Biochemist: The target is the bacterial cell division protein ZapA: MEEEKNIEINVFNRKYLFKIVDNIDKNKLDRIVSYIEKTINQYASKLLGKRTKEEILLLATLNITYDLLTLKDYSEEFKDKLFRQLVKLENECIN

The starting design is an 83-residue minibinder: NKSPIEKIFEAIFKDIEKQTDKAFKRIIKKLEKKLKKAKDKKEKKRLRKKIRMVKRKQKQAAKNIIKQLKEVKKQFKEEEKLQ

Structure prediction before any mutation:
């Protein structure tokens, strides 16, 4: 149900600790944290000293959002195309 | 050495594969039911031909799903090299 979970995010050579009350599976939560850390640290490795930490966080957020929407669009388009073919096949075979 | 987004794609495509297989099995089951009820030899032959064709398309769809997953994985590996 609702369970309090401790999240550790390591970015900018700092440890950020959060408490979250959520139904998210621990394995899924670990994957989320890993993805955030990887994205932020990749931008930081290139831009720290050239951009503020706030700007780097915004760039990481843009990248994560882009990946999310790209994944969603790609998966939905493929699924829609495949199922349109299935509907057509069923109509041709049954009717 | 799978990235988190690669694992997400695998789960999504596995679900697509499962739903697709279920849909094909439903179509085949409906055709097999019609075949059992058919009394005319010409109709039975037509239905058997349709069942064979649907089974071929089922195999082709399974291969296409696997191919699409491989293409997605390839694209993300190329992005990791550039970063």
């Amino acid at each position: 149900m609702e369970e309090e979970k401790n999240i550790e995010i390591n970015v900018f050579n700092r440890k950020y600790l959060f408490k979250i009350v959520d139904n998210i599976d621990k394995n899924k939560l670990d994957r989320i944290v890993s993805y955030i850390e990887k994205t932020i640290n990749q931008y930081a490795s290139k831009l720290l000293g050239k951009r503020t930490k706030e700007e780097i966080l915004l760039l990481a957020t843009l990248n994560i959002t882009y990946d999310l929407l790209t994944l969603k669009d790609y998966s939905e388009e493929f699924k829609d195309k495949l199922f349109r073919q299935l509907v057509k096949l069923e109509n041709e075979c049954i009717n | 050495n799978k990235s988190p987004i690669e694992k997400i794609f695998e789960a999504i495509f596995k679900d697509i594969e499962k739903q697709t297989d279920k849909a094909f099995k439903r179509i085949i089951k409906k055709l097999e039911k019609k075949l059992k009820k058919a009394k005319d030899k010409k109709e039975k032959k037509r239905l058997r031909k349709k069942i064979r064709m649907v089974k071929r398309k089922q195999k082709q769809a399974a291969k296409n799903i696997i191919k699409q997953l491989k293409e997605v994985k390839k694209q993300f590996k190329e992005e990791e090299k550039l970063q």

Where do they meet?

Structural biologist: The binder's two helices lie along a helical stretch of ZapA. The target offers hydrophobic Leu71, Tyr74, Phe78, Leu82, Leu86 and Leu89, with Tyr35 and Asp67 toward one end and Glu90, Cys93 and Ile94 at the other. All structures and changes in binding here are computed, not measured.

Biochemist: What does Ile12Thr/Arg26Phe do to the binder?

Structural biologist: It ranks lower, and no reliable complex emerges. In helix 1, Ile12 only grazes the target's Ser75, while Arg26 forms a salt bridge with the target's Glu90. Phenylalanine cannot make that bridge, which may explain the loss, though the threonine could contribute.

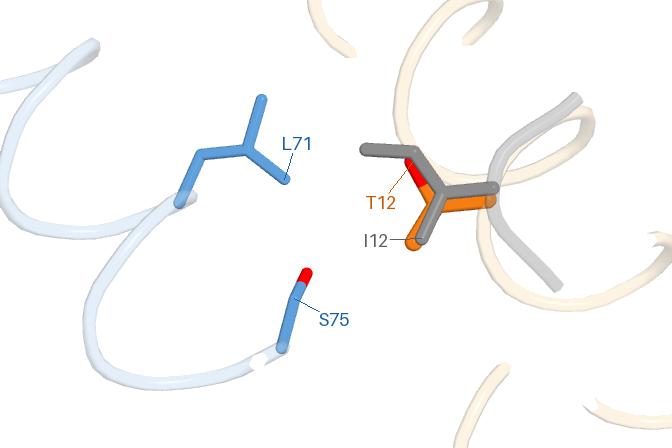
Ile12Thr near ZapA's Leu71 and Ser75, with the old side chain gray, the new one orange and target residues blue. Only one of the repeated predictions is pictured each time, with dashes for its possible hydrogen bonds; the description keeps to bonds found in a majority of the models.

Biochemist: And Asn64Ala/Gln68Asn, in helix 2?

Structural biologist: The predicted effect is neutral, so the starting design stays. Binder residue 64 skims ZapA's Phe78 either way. The shorter amide at 68 still hydrogen-bonds to the target's Tyr74 and rests against Phe78.

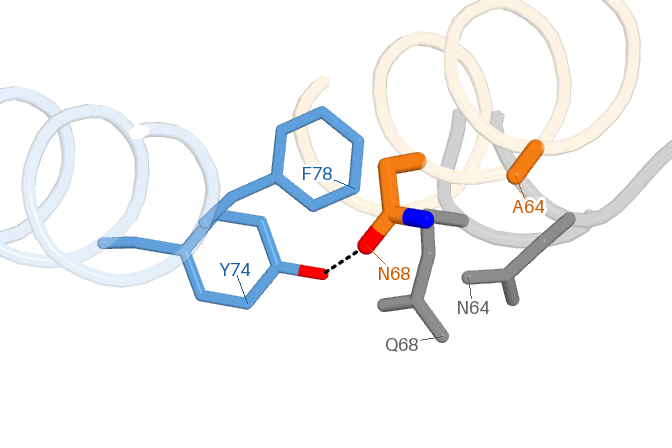
Gln68Asn and Asn64Ala beside the target's Tyr74 and Phe78.

Biochemist: What about Lys7Glu/Thr20Ala?

Structural biologist: It ranks higher and becomes the best design so far. Lys7 sits near the target's Arg31, a like charge, whereas glutamate forms a salt bridge with it. Thr20 presses on ZapA's Leu82; alanine only brushes that leucine, Phe83 and Leu86. The charge reversal is an appealing explanation, but alanine also favors helices, and either could help.

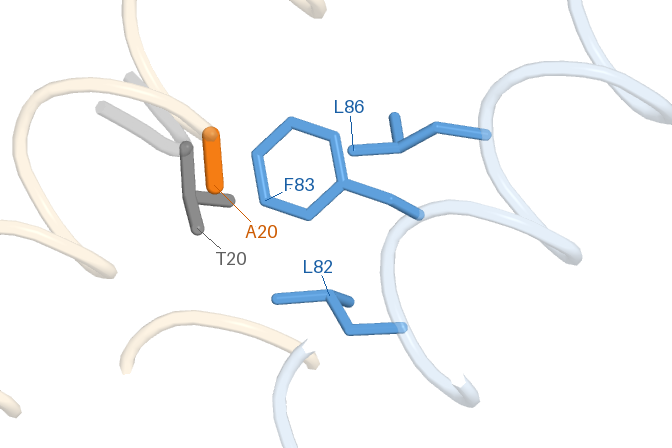
Thr20Ala facing the target's Leu82, Phe83 and Leu86.

Biochemist: How does Ile5Leu/Ile27Val/Lys57Arg fare on that background?

Structural biologist: It comes out behind in the prediction. Leu5 keeps the target's Tyr35 and adds Asp67, while Val27 and Arg57 retain ZapA's Glu90 and Leu89, respectively. The binder's Asn64 and Gln83 lose their packing, but the contacts offer no clear cause.

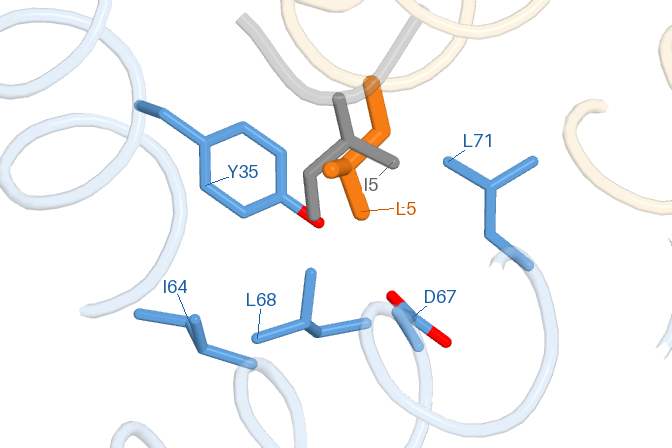
Ile5Leu among the target's Tyr35, Ile64, Asp67, Leu68 and Leu71.

Biochemist: Take Glu7Val/Ala20Trp/Lys34Trp/Leu82Gln.

Structural biologist: The predicted effect is strongly negative, with no trustworthy placement of the binder. Valine forfeits the bridge to the target's Arg31, and the mutations also replace Lys34, which hydrogen-bonds to the backbone of ZapA's Ile94, and Leu82 in the binder's tail. Tryptophan at 20 may be too bulky to fit between the helices, but no mutation is isolated.

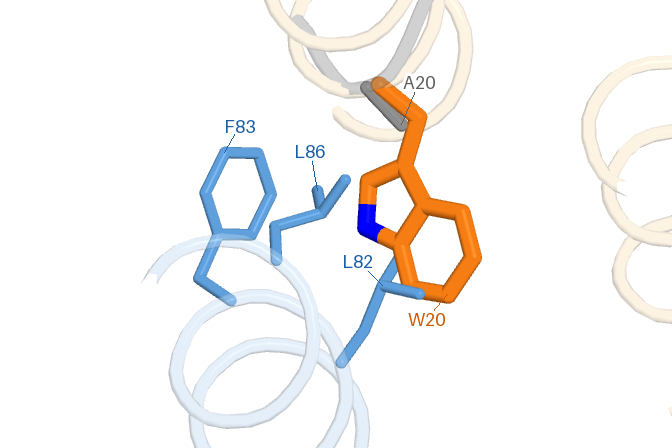
Ala20Trp, overlaid on the earlier design's pose, with the target's Leu82, Phe83 and Leu86.

Biochemist: What happens with Ile12Ala/Ile16Val/Gln83Lys?

Structural biologist: That mutant ranks lower. At the binder's tip, Lys83 trades the target's Gln42 for a hydrogen bond to Asn63 and a salt bridge to Asp67. Ala12 still grazes ZapA's Ser75, and Val16 still meets its Phe78 and Lys79. Perhaps trimming hydrophobic side chains in helix 1 costs more than polar contacts on a loop repay.

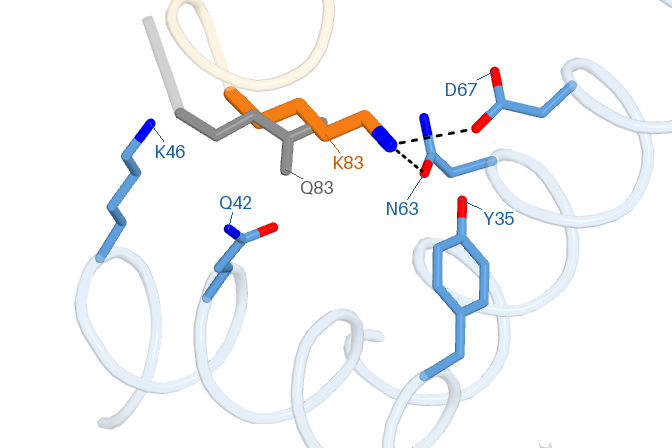
Gln83Lys with the target's Tyr35, Gln42, Lys46, Asn63 and Asp67.

Biochemist: And Ile5Met/Phe9Ala/Gln68Asn/Glu78Leu?

Structural biologist: It comes out ahead in the prediction and is now the best design so far. Ile5 lies against the target's Tyr35; the longer, flexible methionine also reaches Asp67, Leu68 and Leu71. Ala9 gives up ZapA's Tyr74 but keeps Leu71, which the binder's Ile8 and Ile12 now engage too. Asn68 retains the hydrogen bond to that tyrosine, and Leu78 brushes the target's Asn63. Removing the ring may let helix 1 settle closer, though the credit belongs to the set.

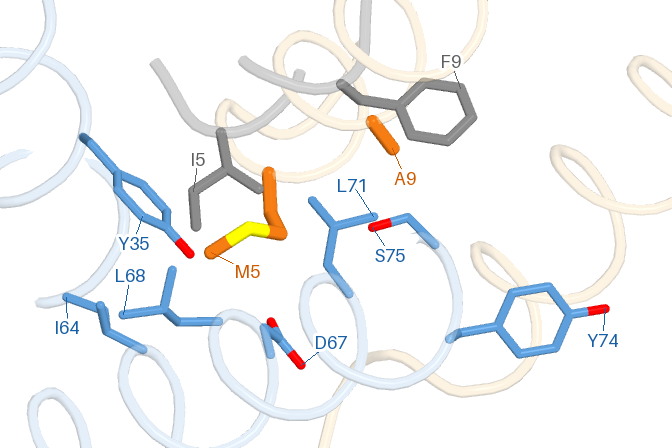
Ile5Met and Phe9Ala with the target's Tyr35, Ile64, Asp67, Leu68, Leu71, Tyr74 and Ser75.

Biochemist: Where does Ile12Met/Ala20Leu/Ile27Lys/Asn64Lys land?

Structural biologist: It ranks much lower, and the modelled binding mode is unreliable. Ile12 normally covers the target's Leu71, and Ile27 its Leu89 and Glu90. Lysine at 27 would bring charge to a partly hydrophobic spot, and leucine again enlarges position 20. Either is a plausible culprit.

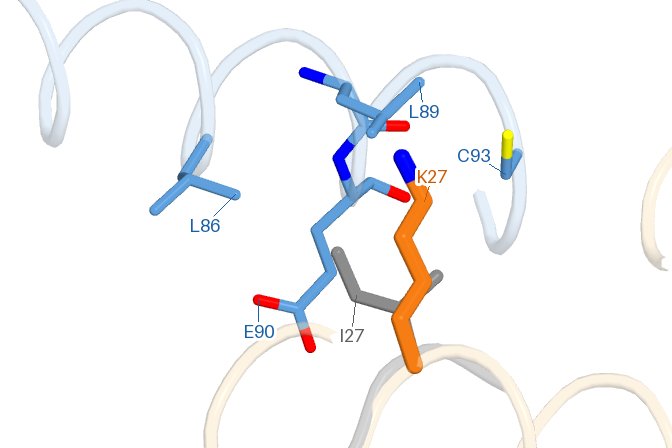
Ile27Lys, overlaid on the earlier design's pose, with the target's Leu86, Leu89, Glu90 and Cys93.

Biochemist: What of Ile16Pro/Gln19Ile/Glu79Phe/Lys81Arg?

Structural biologist: It falls far behind in the prediction, without a dependable complex. Ile16 sits against the target's Phe78 and Lys79, and proline probably disrupts helix 1 there, since it lacks a backbone NH. Isoleucine also cannot reproduce Gln19's hydrogen bond to that lysine. The binder's Glu79 and Lys81 have only glancing contacts to lose.

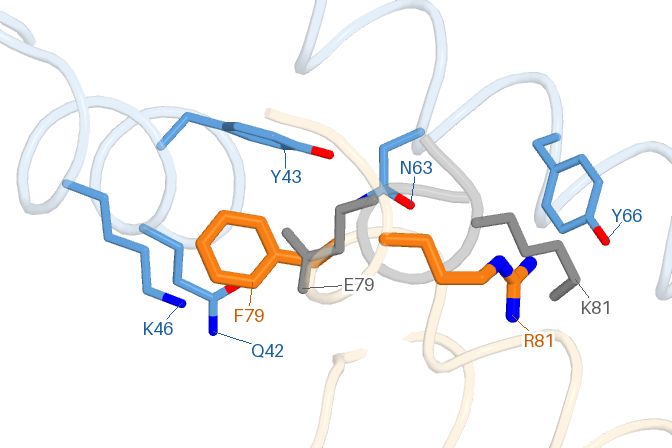
Glu79Phe and Lys81Arg near the target's Gln42, Tyr43, Lys46, Asn63 and Tyr66.

Biochemist: How about Ile12Leu/Val72Leu?

Structural biologist: It ranks about level and is not kept. Leu72, in helix 2, adds the target's Thr70 to valine's partners, Leu71 and Tyr74. Meanwhile, binder residue 12 shifts from Leu71 to ZapA's Ser75, and Ala9 loses Leu71 too. Gains and losses may cancel.

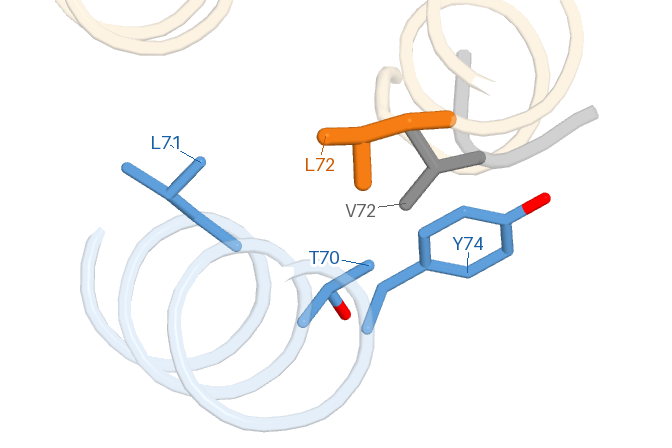
Val72Leu against the target's Thr70, Leu71 and Tyr74.

Biochemist: And Ala23Arg/Asn64Lys?

Structural biologist: The prediction shows no real change. Arg23 keeps alanine's contact with the target's Leu86 and adds a salt bridge to Glu90, while Lys64 leans more fully on ZapA's Phe78. That glutamate already has binder partners, so another may add little.

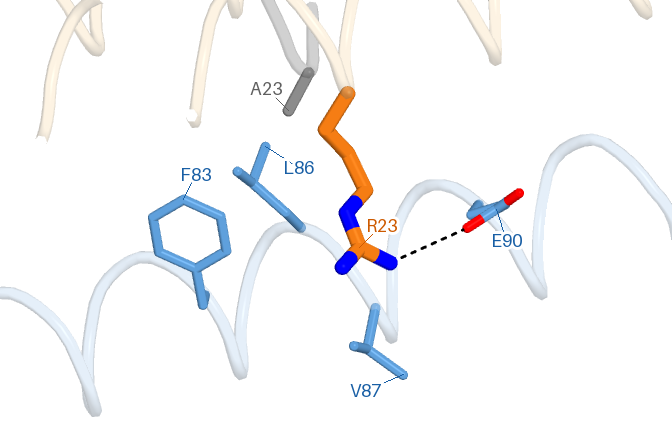
Ala23Arg with the target's Phe83, Leu86, Val87 and Glu90.

Biochemist: What does Phe24Tyr/Lys30Arg/Asn64Ala give?

Structural biologist: The predicted effect is negligible. Tyr24 covers the target's Leu86 and Leu89 as phenylalanine does, and Arg30 preserves both the bridge to Glu90 and the contact with Ile94. Ala64 nestles against ZapA's Phe78. Keeping the ring and the charge seems sufficient.

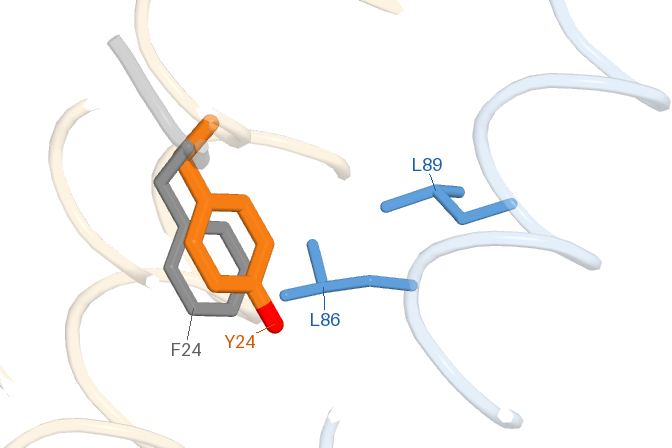
Phe24Tyr over the target's Leu86 and Leu89.

Biochemist: Consider Asn68Phe/Lys81Ser.

Structural biologist: The predicted effect is negative. Phe68 still touches the target's Tyr74 and Phe78 but cannot hydrogen-bond to the tyrosine, and the binder's Phe13 and Glu71 lose contact with that ring too. Ser81 drops only a faint contact with ZapA's Tyr66, so I suspect position 68 matters more.

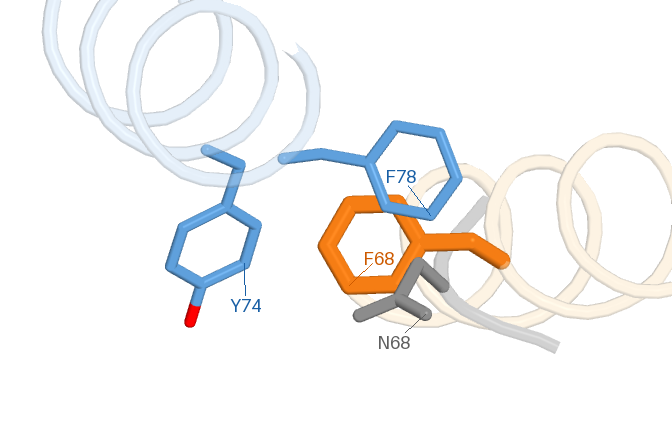
Asn68Phe beside the target's Tyr74 and Phe78.

Biochemist: What about Val72Leu/Leu78Ala?

Structural biologist: It comes out even in the prediction. Leu72 again adds the target's Thr70, and the binder's Ala9 again loses Leu71. Ala78 gives up a slight contact with ZapA's Asn63. The binder's Lys81 gains a salt bridge to the target's Asp67, with no net benefit.

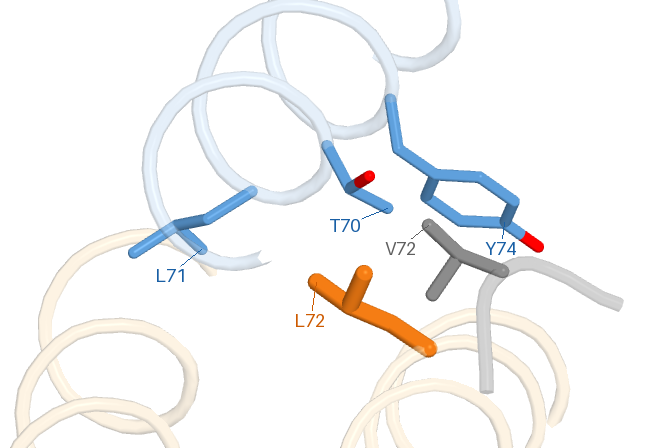
Val72Leu with the target's Thr70, Leu71 and Tyr74.

Biochemist: And Lys50Ile/Gln75Arg?

Structural biologist: The rank hardly moves. Lys50 hydrogen-bonds to the backbone of the target's Cys93, whereas isoleucine simply rests against that residue. Arg75 lies along ZapA's Tyr74 as glutamine does. The hydrogen bond appears replaceable by nonpolar contact.

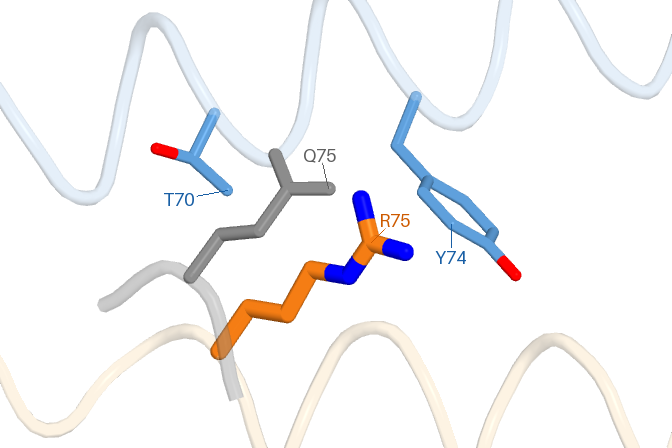
Gln75Arg near the target's Thr70 and Tyr74.

Biochemist: How does Ile16Ser/Met53Phe/Gln75Tyr/Leu78Gln do?

Structural biologist: It ranks lower. Ser16 keeps the target's Lys79 but loses Phe78, and Tyr75 moves from ZapA's Tyr74 to Thr70. Phe53 meets the target's Leu89 just as methionine does, while Gln78 has no stable partner. A small polar residue probably covers Phe78 poorly, though the other mutations may contribute.

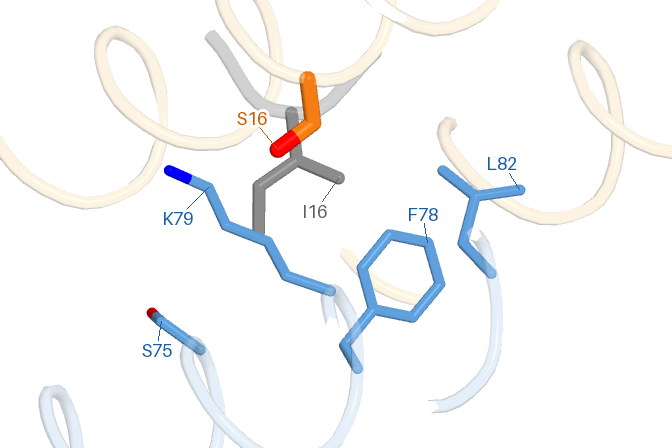
Ile16Ser facing the target's Ser75, Phe78, Lys79 and Leu82.

Biochemist: What happens with Ile8Ala/Lys63Arg/Asn64Ala?

Structural biologist: The predicted effect is positive, making this the best design so far. Ala8 largely withdraws from the target's Leu71, while the binder's Ser3 regains contact with Tyr35. Ala64 sits on ZapA's Phe78, which asparagine only skims, and binder residue 63 has no lasting contact either way. Alanine's helix preference may help, but mutants carrying Asn64Ala earlier ranked level, and the contacts leave the gain largely unexplained.

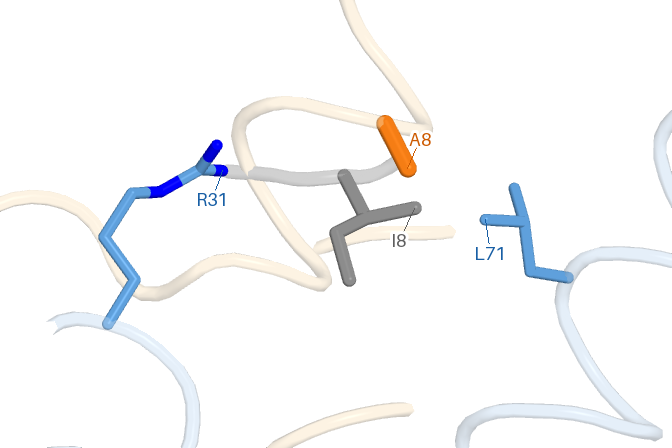
Ile8Ala near the target's Arg31 and Leu71.

Biochemist: And Ile12Lys/Ile16Val/Phe24Asn on that design?

Structural biologist: It comes out far behind in the prediction. Lys12 leaves the target's Leu71 for Ser75, Val16 loses Phe78, and Asn24 scarcely reaches the Leu86 and Leu89 that phenylalanine covers. The binder's Met53 also loses Leu89. The likely cause is thinner hydrophobic contact all along helix 1.

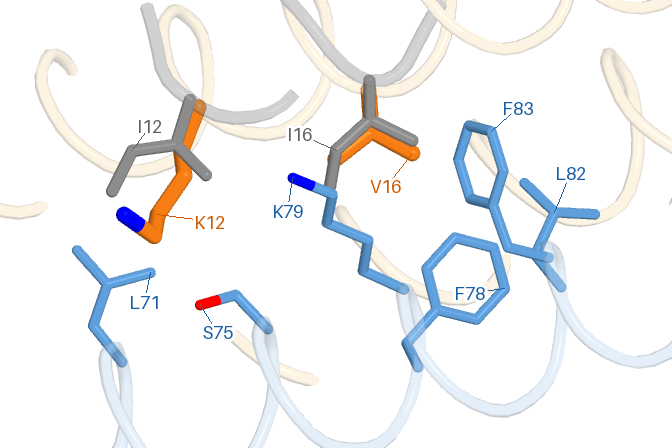
Ile16Val and Ile12Lys with the target's Leu71, Ser75, Phe78, Lys79, Leu82 and Phe83.

Biochemist: What about Lys50Tyr/Ile65Glu/Asn68Tyr?

Structural biologist: This mutant ranks lower. Tyr50 exchanges the target's Cys93 for hydrogen bonds to Glu92 and the Leu89 backbone. Glu65 loses ZapA's Leu82 and puts a charge beside Phe78, while Tyr68 hydrogen-bonds to the target's Glu77 instead of Tyr74. The new bonds apparently do not make up for what is lost.

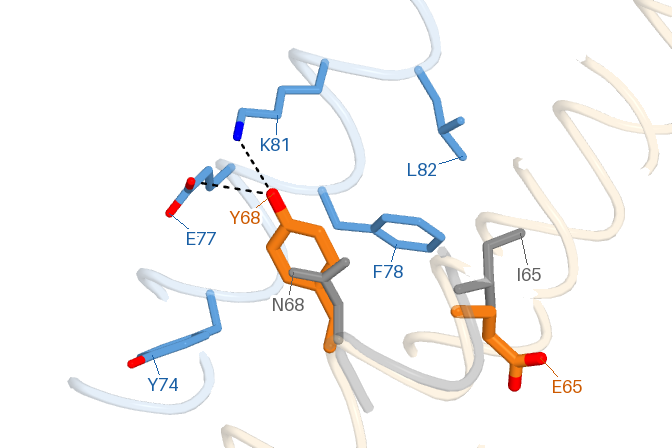
Asn68Tyr and Ile65Glu with the target's Tyr74, Glu77, Phe78, Lys81 and Leu82.

Biochemist: Which design is best overall?

Structural biologist: The one carrying Ile5Met/Lys7Glu/Ile8Ala/Phe9Ala/Thr20Ala/Lys63Arg/Asn64Ala/Gln68Asn/Glu78Leu. It ranks far higher than the start, with a confidently predicted interface: NKSPMEEAAEAIFKDIEKQADKAFKRIIKKLEKKLKKAKDKKEKKRLRKKIRMVKRKQKQAARAIIKNLKEVKKQFKLEEKLQ

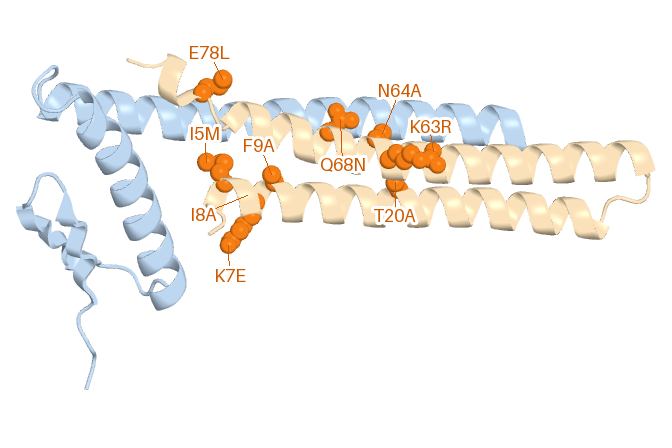
The final complex, with the target pale blue, the binder pale orange and side chains that differ from the start as orange spheres.

Biochemist: So what does this target want from a binder?

Structural biologist: The predictions favor continuous hydrophobic cover, though most mutations come in groups, so individual preferences are inferences. The binder's Met5 spans ZapA's Tyr35 and Leu68, and Ile12 meets its Leu71. The binder's Phe13, Ile16 and Ile65 surround the target's Phe78, while an aromatic ring at binder position 24 covers Leu86 and Leu89, with Ile27 nearby. Alanine suits binder positions 8, 9, 20 and 64.

The favored polar groups are an acid at binder position 7 for the target's Arg31, basic residues at 26 and 30 for its Glu90, and an amide at 68 for its Tyr74. The predictions argue against proline within helix 1, bulk at binder position 20, aromatic rings at 68, and shrinking or adding charge to the hydrophobic residues at 12, 16, 24, 27 and 65. Extra salt bridges from binder position 23 or the tail bring no evident predicted gain.